User: How can a nanobody grip a site that mixes greasy side chains, polar backbone groups and a few charges? The target is a bacterial microcin J25-processing protein McjB C-terminal domain-containing protein.

Target sequence: MGPLRNVWRLPAADRALLFKTVLWLGATRFALWFLPLKVVRRLLARAARPTFGTRPTKERIAWAISVAQRVVPQATCLPQALVAEALLTRGGHPAELRIGVMKTARDRLLAHAWVESGGRIVVGERRALLRYTPLPPLPGARV

Starting nanobody: DVQLVESGGGLVQPGGSLRLSCAASESIKDTLLMAWYRQGPGEQRELVAVILANDKRIYADSVKGRFTISRDNAKNMVYLLMSNLRPEDTAVYYCNREMQLPWGQGTQVTVSS

Predicted complex (target, then binder):
Amino acid sequence: MGPLRNVWRLPAADRALLFKTVLWLGATRFALWFLPLKVVRRLLARAARPTFGTRPTKERIAWAISVAQRVVPQATCLPQALVAEALLTRGGHPAELRIGVMKTARDRLLAHAWVESGGRIVVGERRALLRYTPLPPLPGARV
Amino acid sequence: DVQLVESGGGLVQPGGSLRLSCAASESIKDTLLMAWYRQGPGEQRELVAVILANDKRIYADSVKGRFTISRDNAKNMVYLLMSNLRPEDTAVYYCNREMQLPWGQGTQVTVSS
């Protein structure tokens, strides 16, 4: 995979973020085969405690997920959104997991999950000609 | 395990109707999204109908006005009422909960032309 060929040229913080993201994404995708969404989300929330070390930006988190999803099989929008929510929370960023339905430019219907932070979509498909109907934001897994 | 069992498929003539059923092994009362997908011969699986937690119903344009999704939380059932069926509606139909894997076996709908 082309994105992983240059891992040794990344800053140490980006390498650590990328490897953690791959592990969390793989674990989340596996867990969603056996556990309800609510349970997986709560497990990720427990792992998402903020750290005292370097905190990645929203942009580095989005980058890490975009790379990781290429190497984790069947890491669809839902596992990506769940991991994004957890990583944003761990980094001290607001995170709102959204689930909704979108129409593509060719009027195909897609069910989709994405994450917003500070009113902007951080992870989950950029729309070109999409229209969507979102559910209200899910309550955060605080506490 | 979350399990969904699809039923109600069959052979029908063009213009006919069928009602598909999806039985869930666990409560669907608090689910955020229930959906029906279909996969025709040699095609990729496509989403045809969605019912959201607030009971909003959303349909693919190819089935809008002909298909109706509904749910009965007391019975843990989701339904797809298909009317005015066309040969292009021939597919295996799958029920899905909150975009989670794995898929069930589905139920075959065949519209003879």
């Amino acid at each position: 995979m082309g994105p992983l060929r240059n891992v040794w040229r990344l800053p140490a913080a980006d390498r650590a973020l990328l490897f953690k993201t791959v592990l969390w994404l793989g674990a989340t995708r596996f867990a969603l085969w056996f556990l309800p969404l609510k349970v997986v989300r709560r497990l990720l929330a427990r792992a998402a405690r903020p750290t005292f070390g370097t905190r990645p930006t929203k942009e580095r988190i989005a980058w890490a997920i975009s790379v990781a999803q290429r190497v984790v099989p069947q890491a669809t929008c839902l596992p990506q959104a769940l991991v994004a929510e957890a990583l944003l929370t761990r980094g001290g960023h607001p995170a709102e997991l959204r689930i909704g339905v979108m129409k593509t430019a060719r009027d195909r219907l897609l069910a989709h999950a994405w994450v917003e932070s500070g009113g902007r979509i951080v992870v989950g498909e950029r729309r070109a000609l999409l229209r969507y109907t979102p559910l209200p934001p899910l309550p955060g897994a605080r506490v | 395990d979350v399990q969904l069992v699809e039923s109600g498929g069959g052979l029908v003539q063009p213009g006919g109707s069928l009602r598909l059923s999806c039985a869930a092994s666990e409560s669907i009362k608090d689910t955020l999204l229930m959906a029906w997908y279909r996969q025709g011969p040699g095609e990729q699986r496509e989403l045809v109908a969605v019912i959201l937690a607030n009971d909003k119903r959303i349909y693919a344009d190819s089935v809008k006005g002909r298909f109706t999704i509904s749910r009965d939380n007391a019975k843990n059932m989701v339904y797809l009422l298909m009317s005015n069926l066309r040969p292009e509606d021939t597919a295996v139909y799958y029920c899905n909960r909150e975009m989670q894997l794995p898929w069930g076996q589905g139920t075959q709908v065949t519209v003879s032309s």

Model: It has to cover nonpolar surface across helices, strands and loops without leaving buried polar groups unpaired. Every structure and every shift in binding discussed here is computed, and none is checked by experiment. Numbering runs sequentially along each chain, with no antibody scheme. Each candidate is compared with the parent sequence, the best design up to that point.

User: What does p.Asp30His in CDR1 do?

Model: This candidate is predicted to bind much worse. Binder Asp30 only grazes target Lys38, yet with histidine no reliable binding arrangement emerges. Losing a negative charge near that lysine may be the cause.

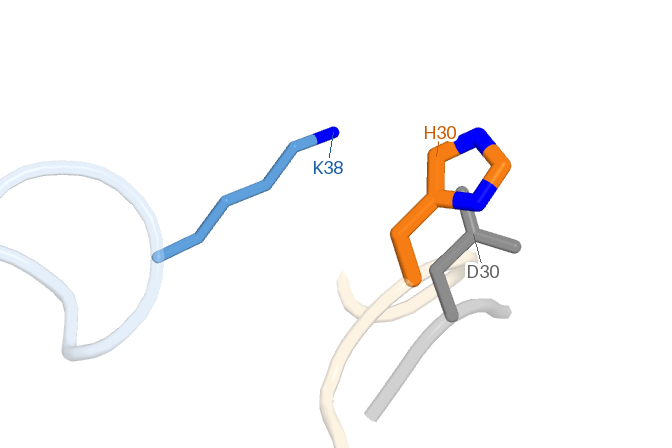
The p.Asp30His swap near target Lys38, with the old side chain gray, the new one orange and target residues blue. These views use one predicted model apiece and draw its polar contacts as dashes; some don't hold up in repeat predictions, and the text doesn't count them.

User: And p.Met99Phe in CDR3?

Model: It gives a far poorer predicted binder. Binder Met99 rests against target strand residues Ile99, Ala111 and His112, whereas the variant cannot be placed with confidence. A rigid ring may not fit where a flexible chain does.

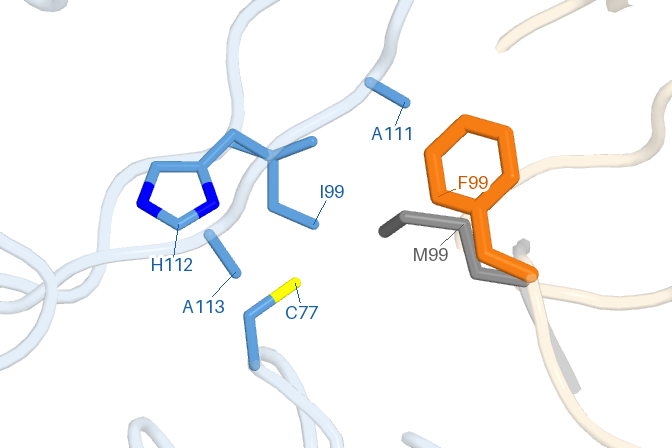
The p.Met99Phe swap with target Ile99, Ala111 and His112.

User: How does p.Leu32Met in CDR1 fare?

Model: Predicted binding is about the same, so the parent sequence stays. Methionine keeps the contacts with target Leu37 and Leu138 but drops Ile99 and Leu135, suggesting some latitude among nonpolar side chains.

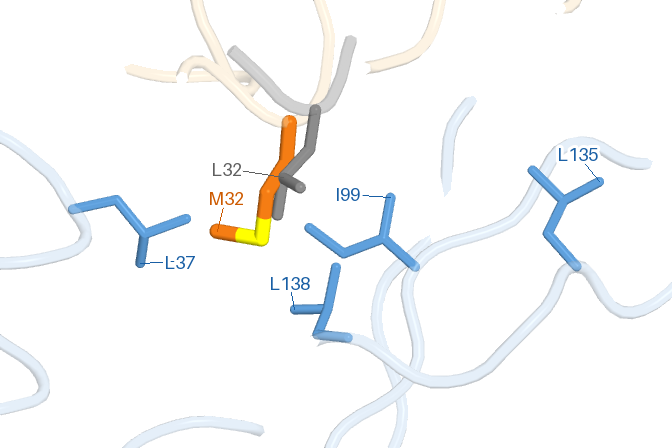
The p.Leu32Met swap among target Leu37, Ile99, Leu135 and Leu138.

User: What about p.Val50Phe with p.Tyr59Gln, both in CDR2?

Model: The pair is predicted to bind far worse. Binder Val50 sits against target Val101, and binder Tyr59 skims target Lys103 and Leu109. The candidate has no dependable modelled complex. Crowding by phenylalanine is plausible, but neither swap is isolated.

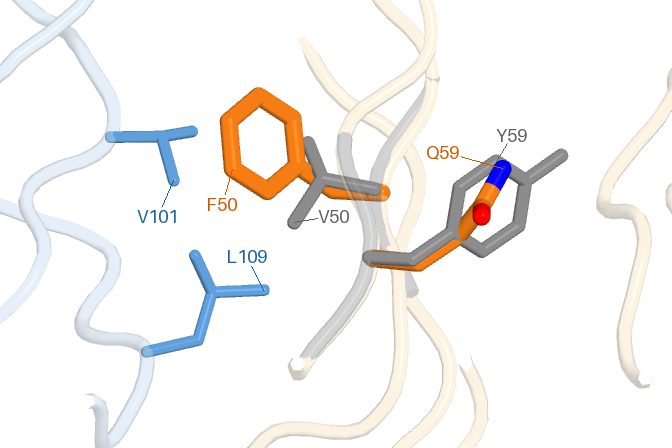
The p.Val50Phe and p.Tyr59Gln variant laid onto the earlier pose, with target Val101 and Leu109.

User: And p.Leu52Asp in CDR2 with p.Leu101Ile in CDR3?

Model: Predicted binding is essentially unchanged, and neither swap is kept. Aspartate still meets target Leu135, while isoleucine trades leucine's packing against target Trp33 for glancing contact with Leu32, Trp33 and Gln74. Both positions may be tolerant, or the effects may cancel.

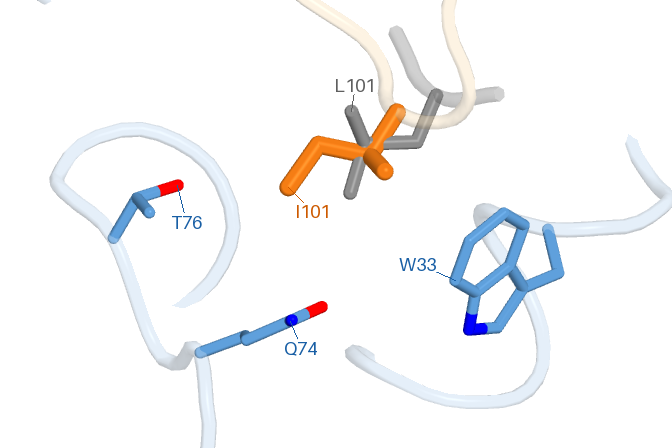
The p.Leu101Ile swap with target Trp33, Gln74 and Thr76.

User: What happens with p.Met99Gly?

Model: The result is a much poorer predicted binder, with no trustworthy placement. Glycine removes the side chain that meets target Ile99, Ala111 and His112, probably leaving a gap and loosening the loop.

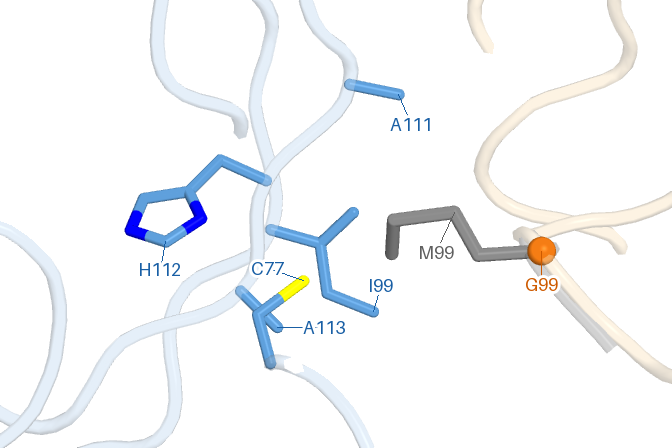
The p.Met99Gly variant laid onto the earlier pose, with target Ile99, Ala111 and His112.

User: How about p.Pro102Ser in CDR3?

Model: It is predicted to bind worse. Serine makes fuller contact with target Trp33 than proline does, but binder Gln100 loses its hydrogen bonds to the backbone of target Leu32 and Leu35, and binder Met99 leaves target Ile99. Proline's ring may hold the loop in shape for its neighbours.

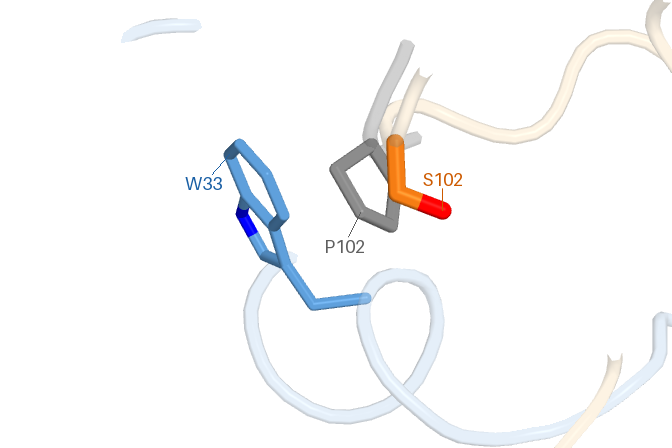
The p.Pro102Ser swap beside target Trp33.

User: What does p.Leu101Lys do?

Model: It makes a poorer predicted binder. Leucine lies against target Trp33, whereas lysine only brushes that residue and target Leu32. Binder Leu33 gains target Leu135, but binder Met99 loses target Ile99. A charge seems ill suited to this nonpolar patch.

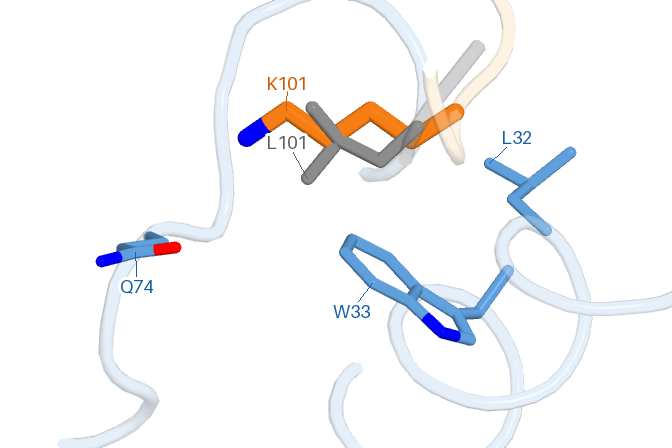
The p.Leu101Lys swap with target Leu32, Trp33 and Gln74.

User: And p.Met99Leu?

Model: This candidate is predicted to bind better and becomes the parent sequence. Leucine keeps target Ala111 and His112, and exchanges target Ile99 for the helix residue Leu78. Given the phenylalanine and glycine results, this spot seems to suit a medium-sized aliphatic side chain.

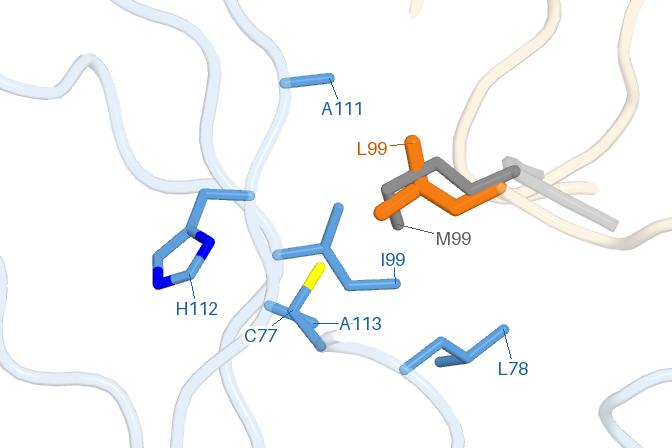
The p.Met99Leu swap with target Leu78, Ile99, Ala111 and His112.

User: What comes of p.Gln100Ile in CDR3?

Model: A far poorer predicted binder results, with no convincing docked arrangement. Glutamine hydrogen-bonds to the backbone of target Leu32, Leu35 and Leu37, and also leans on Leu32 and Leu37. Isoleucine's side chain cannot form such bonds, which likely explains the loss.

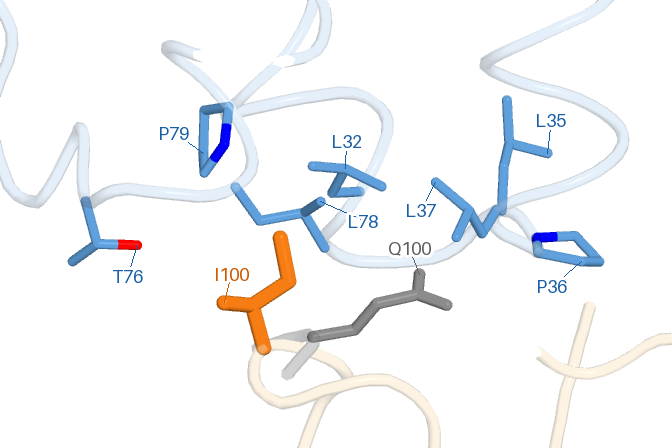
The p.Gln100Ile swap with target Leu32, Leu35, Pro36 and Leu37.

User: How about p.Leu52Phe together with p.Leu99Phe?

Model: This candidate is predicted to bind much worse. Binder Leu52 normally meets target Leu135, and binder Leu99 meets target Leu78, Ala111 and His112, but the variant's placement is uncertain. Phenylalanine at 99 could suffice, given its earlier result alone, so the effect at 52 is unknown.

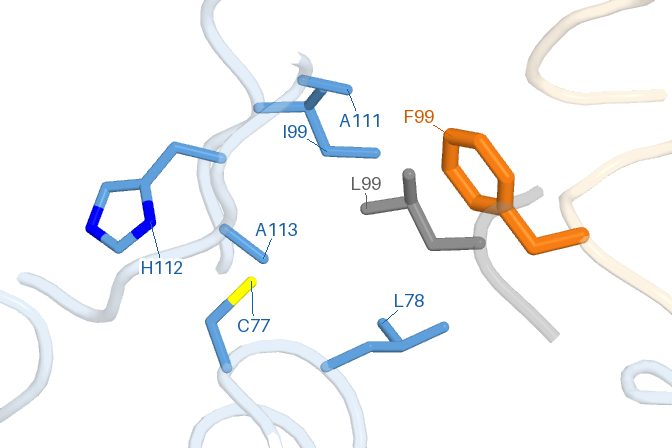
The p.Leu99Phe swap with target Leu78, Ala111 and His112.

User: What about p.Pro102Leu?

Model: It is a much poorer predicted binder. In the current parent sequence, proline rests on target Trp33, while leucine only skirts target Leu32 and Trp33. Binder Gln100 loses its packing with target Leu32 and its bonds to the backbone of Leu32 and Leu35, again suggesting a disturbed loop.

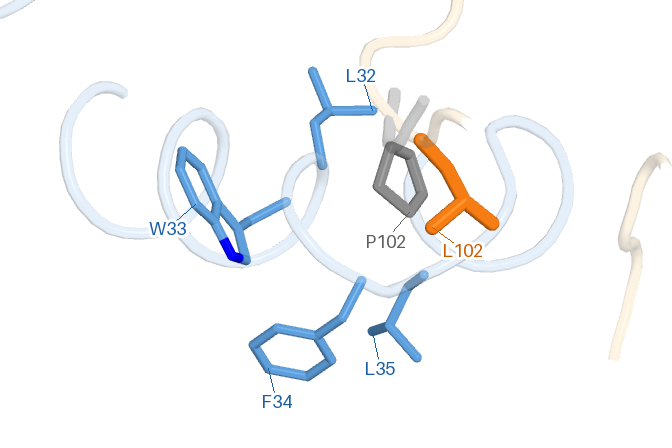
The p.Pro102Leu swap, with the old binder laid onto the new pose, near target Leu32, Trp33, Phe34 and Leu35.

User: And p.Pro102Arg?

Model: The candidate is predicted to bind worse. Arginine keeps contact with target Trp33, and binder Leu101 gains target Leu32, but binder Gln100 suffers the same losses as with leucine. Three very different replacements break the same hydrogen bonds, which points to proline's backbone constraint.

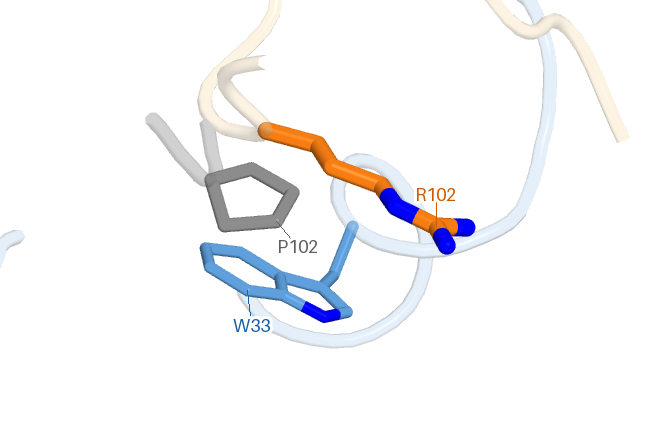
The p.Pro102Arg swap beside target Trp33.

User: How do p.Tyr59Lys in CDR2 and p.Glu98Asp in CDR3 fare together?

Model: They give a better predicted binder, and both enter the parent sequence. Binder Lys59 lightly touches target Lys103 and Leu109, where tyrosine grazes only Leu109, and binder Asp98 keeps glutamate's contact with target Leu37. Elsewhere, binder Val2 gains a backbone-to-backbone hydrogen bond with target Phe34, while binder Leu32 and Leu33 pick up target Leu37 and Ile99, respectively. The interface may settle more snugly, though neither swap can be credited alone.

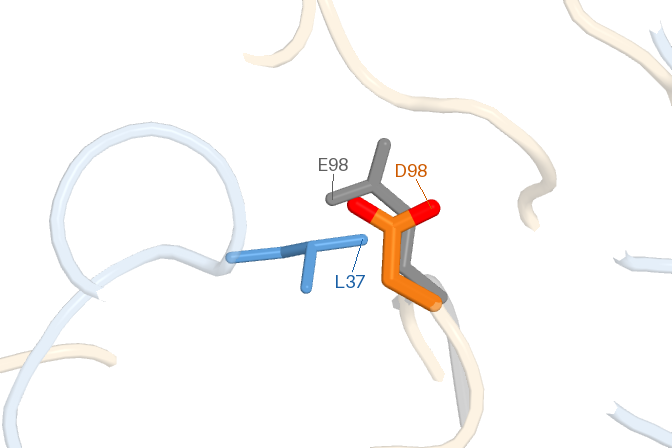
The p.Glu98Asp swap beside target Leu37.

User: What does p.Ile58Asn in CDR2 do?

Model: It is predicted to bind worse. Asparagine still reaches target Val101 and Leu109, but a polar amide is probably a poorer partner for these nonpolar strand residues. Binder Lys56 also loses target Thr133, and easing the like-charge approach of binder Lys64 to target Lys103 apparently does not compensate.

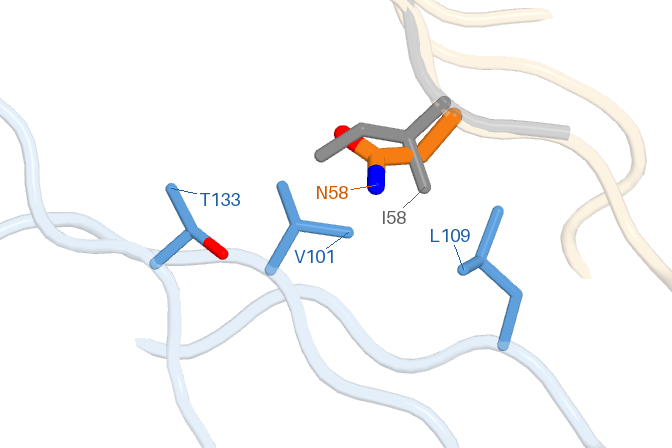
The p.Ile58Asn swap with target Val101, Leu109 and Thr133.

User: And p.Leu32Val?

Model: This candidate is a better predicted binder, and the swap is kept. Valine retains target Ile99 and Leu138 but gives up Leu37, and binder Lys56 loses target Thr133. The contacts do not explain the gain.

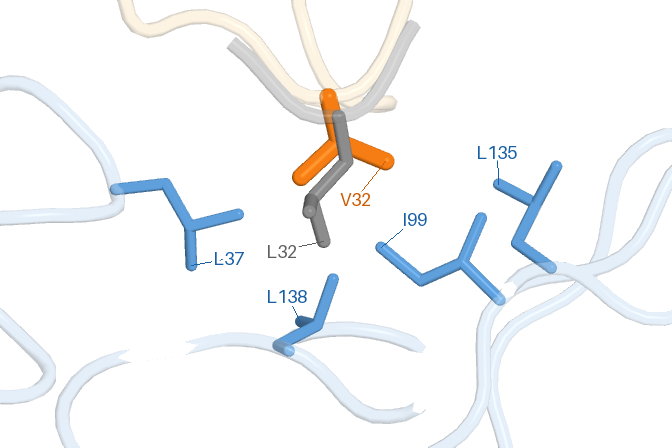
The p.Leu32Val swap among target Leu37, Ile99, Leu135 and Leu138.

User: Which design comes out best overall?

Model: The one carrying p.Leu32Val, p.Tyr59Lys, p.Glu98Asp and p.Met99Leu. It is predicted to bind far better than the starting nanobody, and its interface is modelled with confidence.

Its sequence: DVQLVESGGGLVQPGGSLRLSCAASESIKDTVLMAWYRQGPGEQRELVAVILANDKRIKADSVKGRFTISRDNAKNMVYLLMSNLRPEDTAVYYCNRDLQLPWGQGTQVTVSS

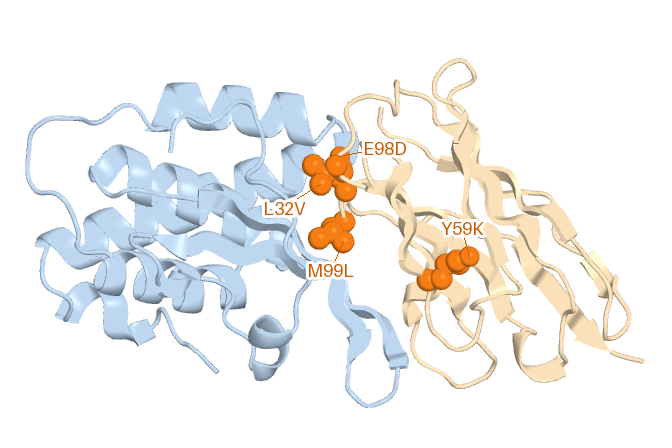
The whole final complex, with the target pale blue, the binder pale orange and the side chains that differ from the start as orange spheres.

User: What does this target want from a binder?

Model: The predictions favor an interface built around CDR3. Binder position 99 suits a medium aliphatic side chain, with leucine fitting against target Leu78, Ala111 and His112. Binder Gln100 supplies an amide for the backbone of target Leu32, Leu35 and Leu37. A nonpolar residue at binder position 101 lies by target Trp33, as does binder Pro102, which appears to keep the glutamine in position.

Around that core, they favor modest nonpolar side chains: binder Val32 against target Ile99 and Leu138, and binder Leu47, Val50 and Ile58 over the strands bearing target Val101 and Leu109. Binder Asp30 and Asp61 form modelled salt bridges with target Lys38 and Lys103, respectively, though no swap probes positions 47 or 61. Binder Lys59 and Asp98 are supported only as a pair.

On the binder, the predictions argue against phenylalanine or glycine at 99, isoleucine at 100, lysine at 101, asparagine at 58, histidine at 30, and giving up the proline at 102.